Nanobody substitutions at the surface of a CARD domain-containing protein

The starting design is a 126-residue nanobody set against a largely helical face of a CARD domain-containing protein from Plectus sambesii. Every structure and every effect on binding described here is computed, not measured.

Target sequence: MPLDETLKRSLDESRKDICADLNMNELVNQYLHDLLSPDEVSDIKDARGSDKTQMFFIAVKKNIRRIITFMIGLKETHHEDRFHYFCTKEFCDKLVSVLDKP

Starting design: QVQLVESGGGLVQAGGSLRLSCAASGRTSSILLVGWFRQAPGKEREIVGAILFLGDTTYYADSVRGRVTISRDYAQNTVYLQMNSLKPEDTAVYYCAALALEPSPGSGVFEFKRYWGQGTQVTVSS

Numbering is sequential along each chain, with no antibody scheme. In CDR1, binder L32 and L33 rest on target I68 and L95. In CDR2, binder L52, L54 and T57 cover target M71, F83, C87 and F91. In CDR3, binder L99 lies against target L95, V98 and L99, with binder A97, F112 and R114 on the same helix. Framework residues F37, R45 and I47 also reach that helix. Each mutant is made from, and compared with, the best design so far, called the parent sequence.

1. With L32W, G35S and F112Y, does the binder become less sticky toward the target? Yes, it is predicted to be less sticky. Binder W32 adds target M71 and I72, and binder S35 only grazes target L99, as the glycine does. Binder Y112, however, loses target M1 and I64. Its hydroxyl may suit that nonpolar patch poorly, though no substitution is tested alone here. The parent sequence stays.

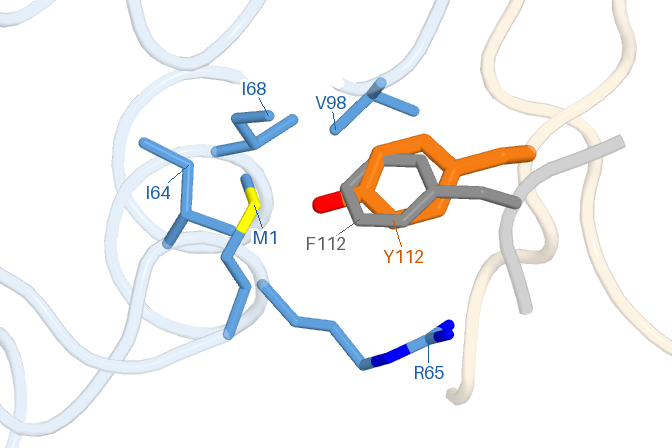
F112Y near target M1, I64, I68 and V98, with the old side chain gray, the new one orange and target residues blue. The close-ups each come from a single predicted structure, whose polar contacts are dashed; the discussion ignores those that don't recur across predictions.

2. Consider L32I with L99Q. Does the pair raise, lower or preserve binding? It lowers predicted binding sharply and is dropped. The mutant has no reliable modelled pose, so its contacts are unknown. A polar glutamine plausibly makes a poor partner for target L95, V98 and L99, but the reshaped side chain beside target I68 may also matter.

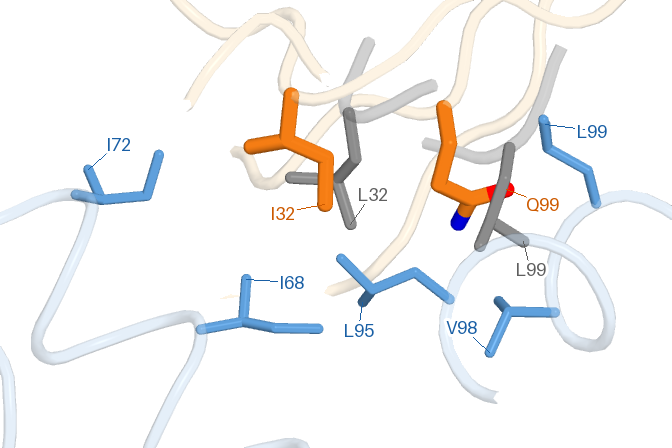
L99Q and L32I with target I68, I72, L95, V98 and L99.

3. How does G35E alter the interaction between binder and target? The predicted interaction is greatly diminished, and no dependable pose emerges. Binder G35 has no side chain and just brushes target L99. Glutamate probably forces both bulk and charge against that leucine, and the glycine is kept.

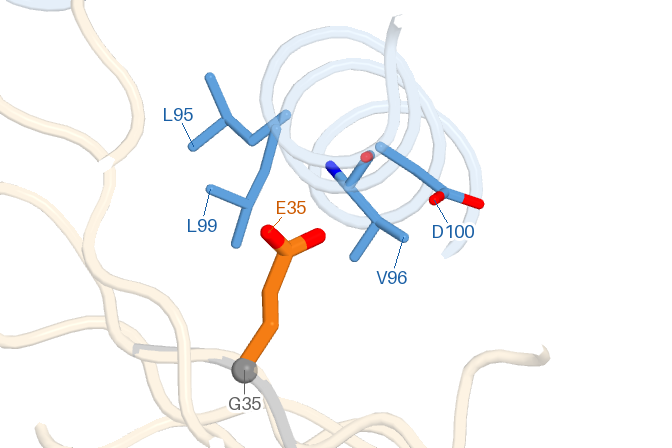
G35E laid onto the parent's pose, with target L95, V96, L99 and D100.

4. Do A50L, L54E and E111D make the binder less sticky? Yes, by prediction, and none is retained. Binder L50 reaches target C92, and binder D111 forms a salt bridge with target R65. Binder E54 gives up target M71 and pairs with target K75, but also sits near the like charge of target E80. Repulsion and lost nonpolar contact may outweigh the new bridges.

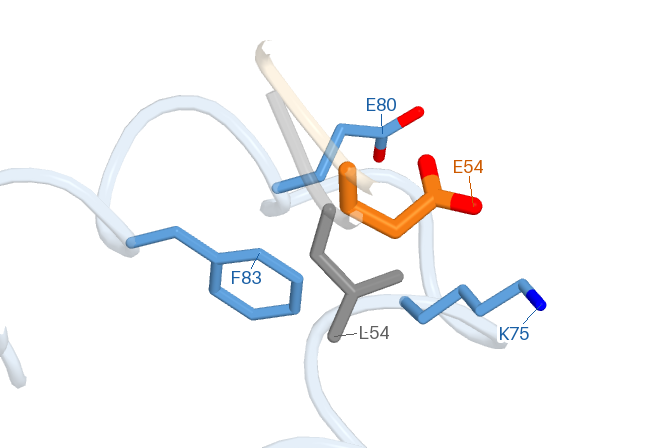
L54E with target K75, E80 and F83, the old binder laid onto the new pose.

5. Take L54N, L99R and R114L together. Is binding raised, lowered or preserved? Computed binding falls steeply, and the mutant cannot be placed with confidence. In the parent sequence, which stands, both leucines meet hydrophobic patches and binder R114 hydrogen-bonds to the backbone of target V98. Each substitution removes the chemistry behind one of those contacts, so any could contribute.

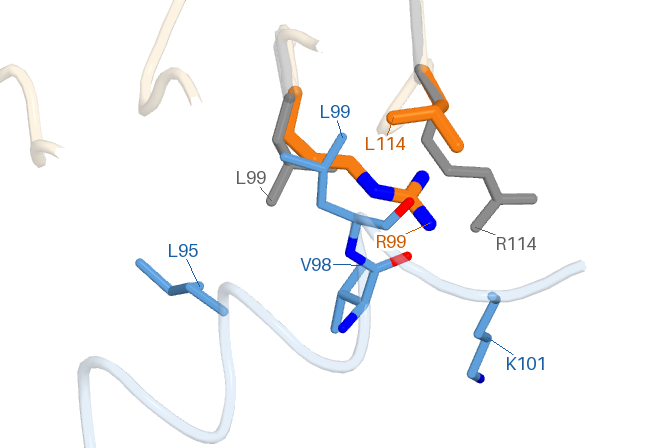
L99R and R114L laid onto the parent's pose, with target L95, V98, L99 and K101.

6. What does G35D do to the interaction? It greatly weakens the predicted interaction, leaving no trustworthy pose, and is discarded. Aspartate is shorter than glutamate yet also fares badly, which suggests that the space beside target L99 cannot accommodate an acid of either length.

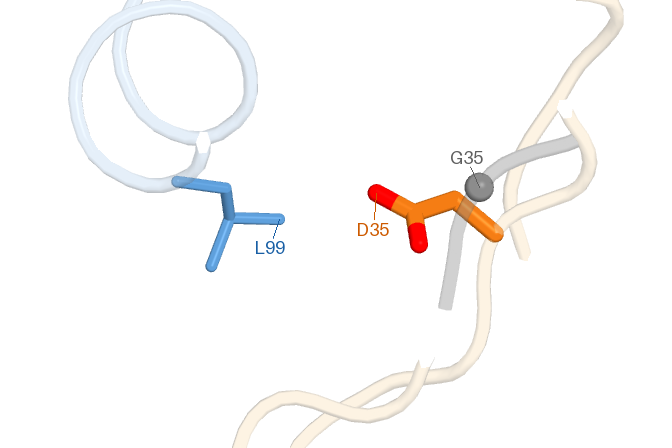
G35D beside target L99.

7. With A97V, does the binder lose stickiness? Yes, it is expected to be less sticky, so alanine stays. Both side chains touch target L99. Elsewhere, binder L101 and F110 gain target I72, while binder F112 leaves target I64. The branched valine may nudge CDR3 out of position, but the contacts do not clearly explain the decline.

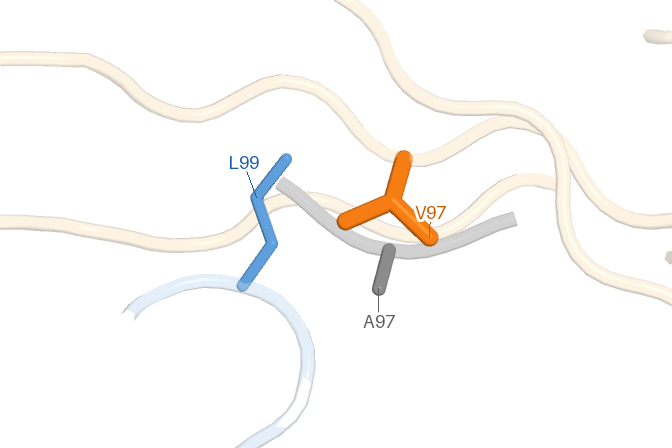
A97V beside target L99.

8. Consider L99W. Does it raise, lower or preserve binding? It lowers predicted binding severely, and the leucine remains. No convincing pose is found for the mutant. Tryptophan is hydrophobic too, so the likely inference is that size and shape also matter against target L95, V98 and L99.

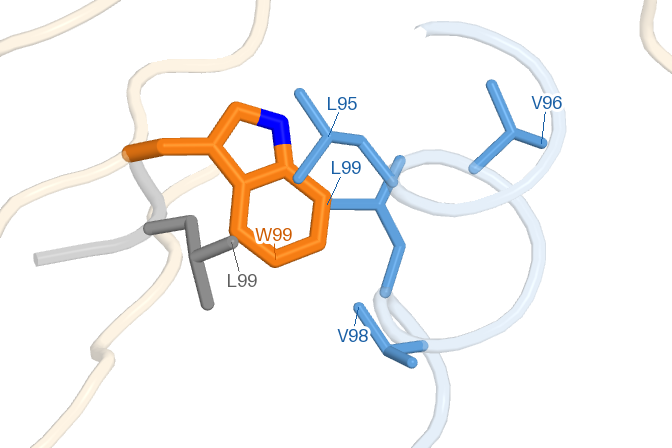
L99W with target L95, V96, V98 and L99.

9. How do L54F and Y59H alter the interaction? The predicted interaction is enhanced. Binder F54 keeps target M71 and F83 and extends to target F86, C87 and F91, an aromatic-rich patch that should suit a phenyl ring. Binder H59 hydrogen-bonds to target D93 and leans on target V96, both of which the tyrosine only skims. The salt bridge from binder R45 to target D100 is lost. Credit cannot yet be divided, and both substitutions enter the parent sequence.

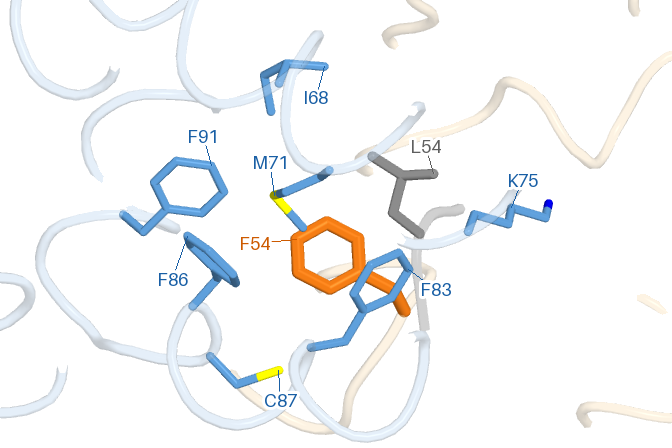
L54F with target M71, F83, F86, C87 and F91.

10. Does L101F make the binder less sticky? No, it is predicted to become stickier. Binder L101 touches only target I68, whereas phenylalanine spreads over target R65, I68, T69 and I72. The flat ring apparently covers successive turns of this helix without burying a polar group. F101 is carried forward.

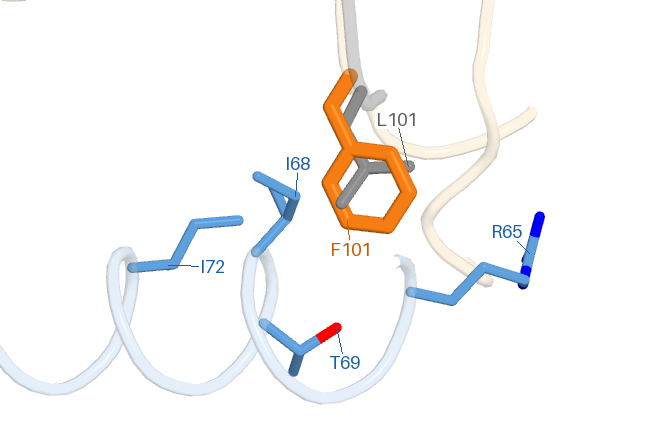
L101F with target R65, I68, T69 and I72.

11. Now take L32W, F101W and R114E. Does binding rise, fall or hold? Modelled binding falls a long way. Binder W32 adds target M71 and F91, while binder F54 loses target M71, F86 and C87, perhaps through crowding. Binder W101 retains only target I68. Binder E114 loses the arginine's hydrogen bond to the backbone of target L99 and its contact with target K101. The blame may be shared, and the parent sequence is unchanged.

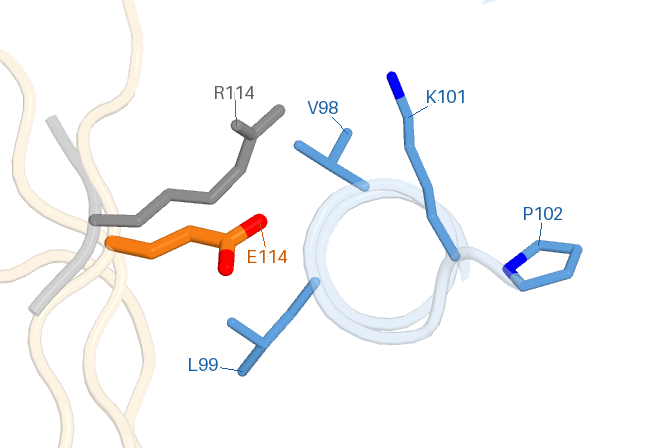
R114E with target V98, L99, K101 and P102.

12. How does E111D alone change the interaction? The computed interaction is diminished, and glutamate stays. Binder E111 hardly meets target R65, while aspartate makes a salt bridge to it. Yet binder F54, F110 and F112 lose target F86, I72 and I64, respectively. Engaging the shorter acid may shift the binder at the expense of nonpolar packing, which would also fit mutant 4.

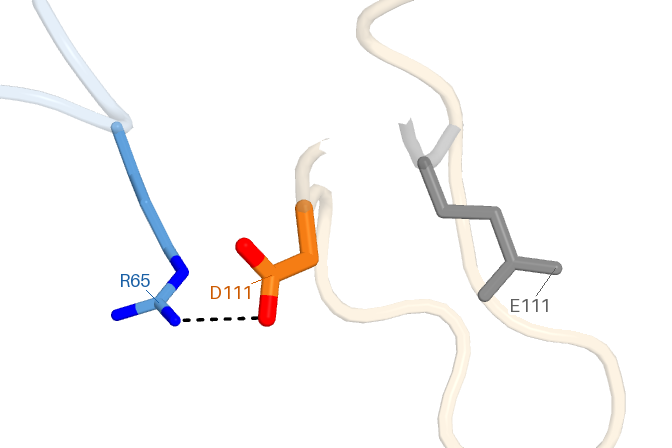
E111D beside target R65.

13. With T57V, H59Y and K113T, is the binder less sticky? No, the prediction is a stickier binder, and this mutant becomes the parent sequence. Binder V57 trades a hydrogen bond to the backbone of target C87 for close contact with target C87 and T88, keeping target C92. The restored binder Y59 holds target V96 but lacks histidine's bond to target D93. Binder position 113 has no lasting contact in either form. Nonpolar fit may compensate for the lost hydrogen bonds, though no single substitution can claim the gain.

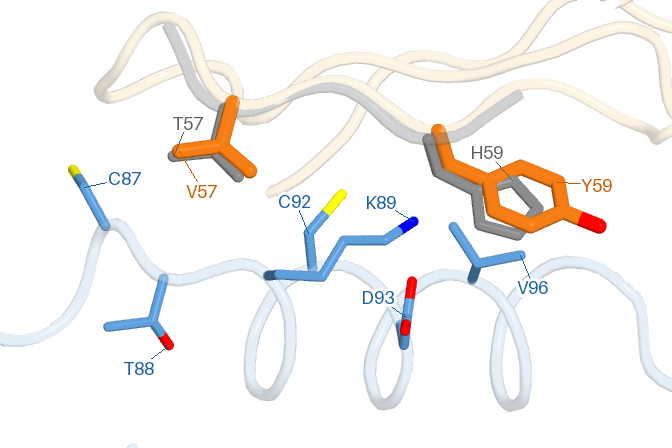
T57V and H59Y with target C87, T88, C92, D93 and V96.

14. Consider L52M, F54L and G108D. Do they raise, lower or preserve binding? They lower predicted binding greatly and are set aside. Binder M52 exchanges target C87 for target F91 and L95, and binder D108, like the glycine, finds no steady partner. Binder L54 withdraws from target F86, C87 and F91. That supports the value of the ring without isolating it.

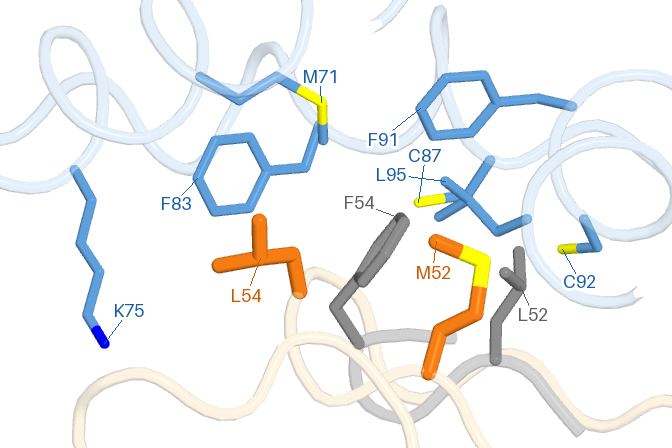
F54L and L52M with target M71, F83, C87, F91, C92 and L95.

15. What happens to the interaction with T58P and L99I? It is much diminished in the prediction, so neither is kept. Binder P58 loses a faint touch on target C92, and binder I99 keeps target V98 and L99 but misses target L95. Isoleucine branches nearer the backbone than leucine and may fit less well, although proline could also distort CDR2.

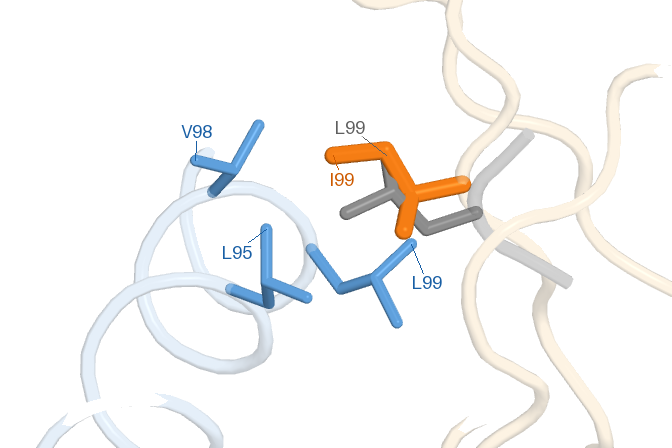
L99I with target L95, V98 and L99.

16. Does L99Y leave the binder less sticky? Yes, it is predicted to be far less sticky, and the parent sequence stands. Tyrosine retains target L99 but loses target L95 and V98, and binder L32, F101 and F112 also shed contacts. As with tryptophan, a large ring seems unable to settle where leucine does.

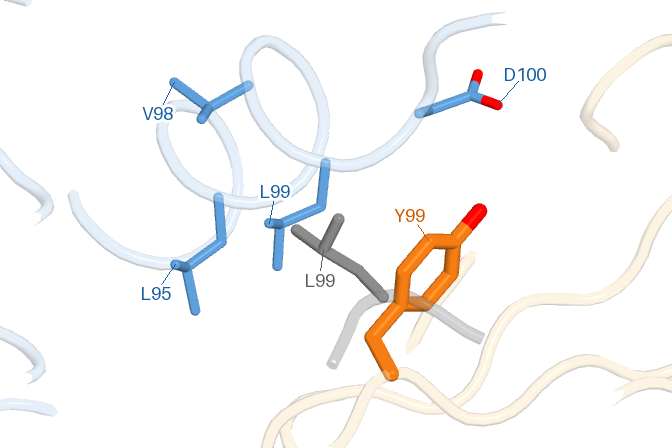
L99Y with target L95, V98, L99 and D100.

17. Take F101Y with F112L. Is binding raised, lowered or preserved? Expected binding drops heavily, and both phenylalanines stay. Binder Y101 leaves target R65 and I68, reaching target K75 and hydrogen-bonding to target E76. Binder L112 keeps target I68 but loses target I64 and V98. The hydroxyl may draw one ring off its patch while the smaller leucine underfills the other, but their effects cannot be separated.

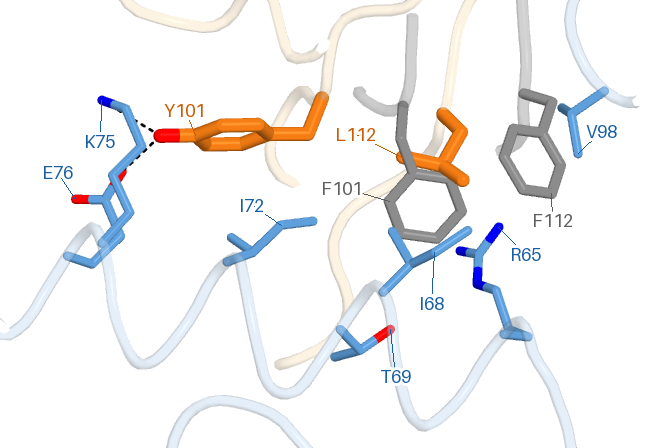
F101Y and F112L with target R65, I68, I72, K75, E76 and V98.

18. How does R114G alter the interaction? The modelled interaction is diminished, and arginine is retained. Binder R114 lies along target L99 and hydrogen-bonds to the backbone of target L99 and K101, whereas glycine scarcely reaches that leucine. The long, positive side chain probably suits the exposed carbonyls at the end of this helix.

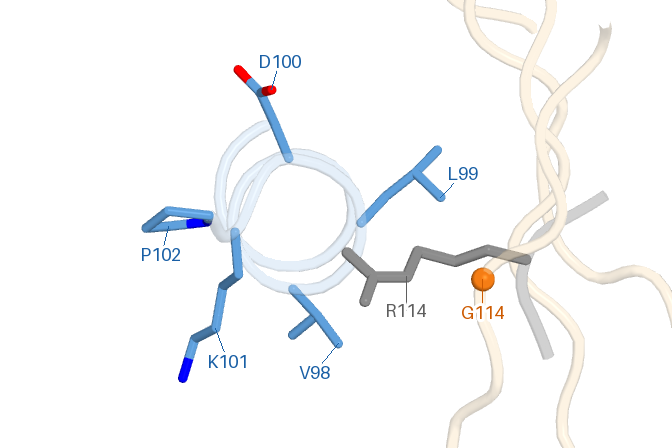
R114G with target V98, L99, D100, K101 and P102.

The best design overall is mutant 13, which differs from the start by L54F, T57V, L101F and K113T. It is predicted to bind far better than the starting design, and its interface is modelled with confidence.

Final design: QVQLVESGGGLVQAGGSLRLSCAASGRTSSILLVGWFRQAPGKEREIVGAILFFGDVTYYADSVRGRVTISRDYAQNTVYLQMNSLKPEDTAVYYCAALAFEPSPGSGVFEFTRYWGQGTQVTVSS

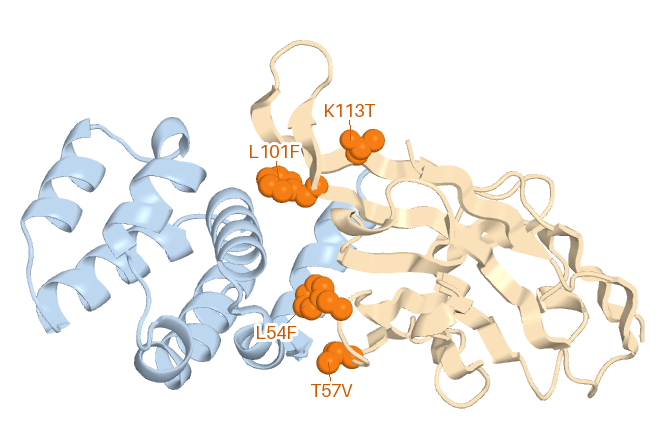
The whole final complex, with the target pale blue, the binder pale orange and the side chains that differ from the start as orange spheres.

What, then, does this target want from a binder? The predictions favor closely fitted hydrophobic side chains. They favor phenylalanine at binder position 54 for the patch around target F83, F86 and F91, at position 101 along target R65, I68 and I72, and at position 112 between target I64, I68 and V98. Of these, only F101 is shown to help on its own. At binder position 99 they favor leucine, since every mutant that replaces it fares far worse. Around this core they favor a small G35 and A97 on the binder, R114 to engage the target's backbone, and possibly V57 beside target C87.

The predictions disfavor acids at binder position 35 and large rings at position 99. Less certainly, because other substitutions come with them, they disfavor polar residues at binder positions 54 and 99, tryptophan at 32, and rings larger than phenylalanine's at 101 and 112. They also caution against trading hydrophobic contact for a salt bridge, as both mutants that gain a bridge are predicted to bind less well.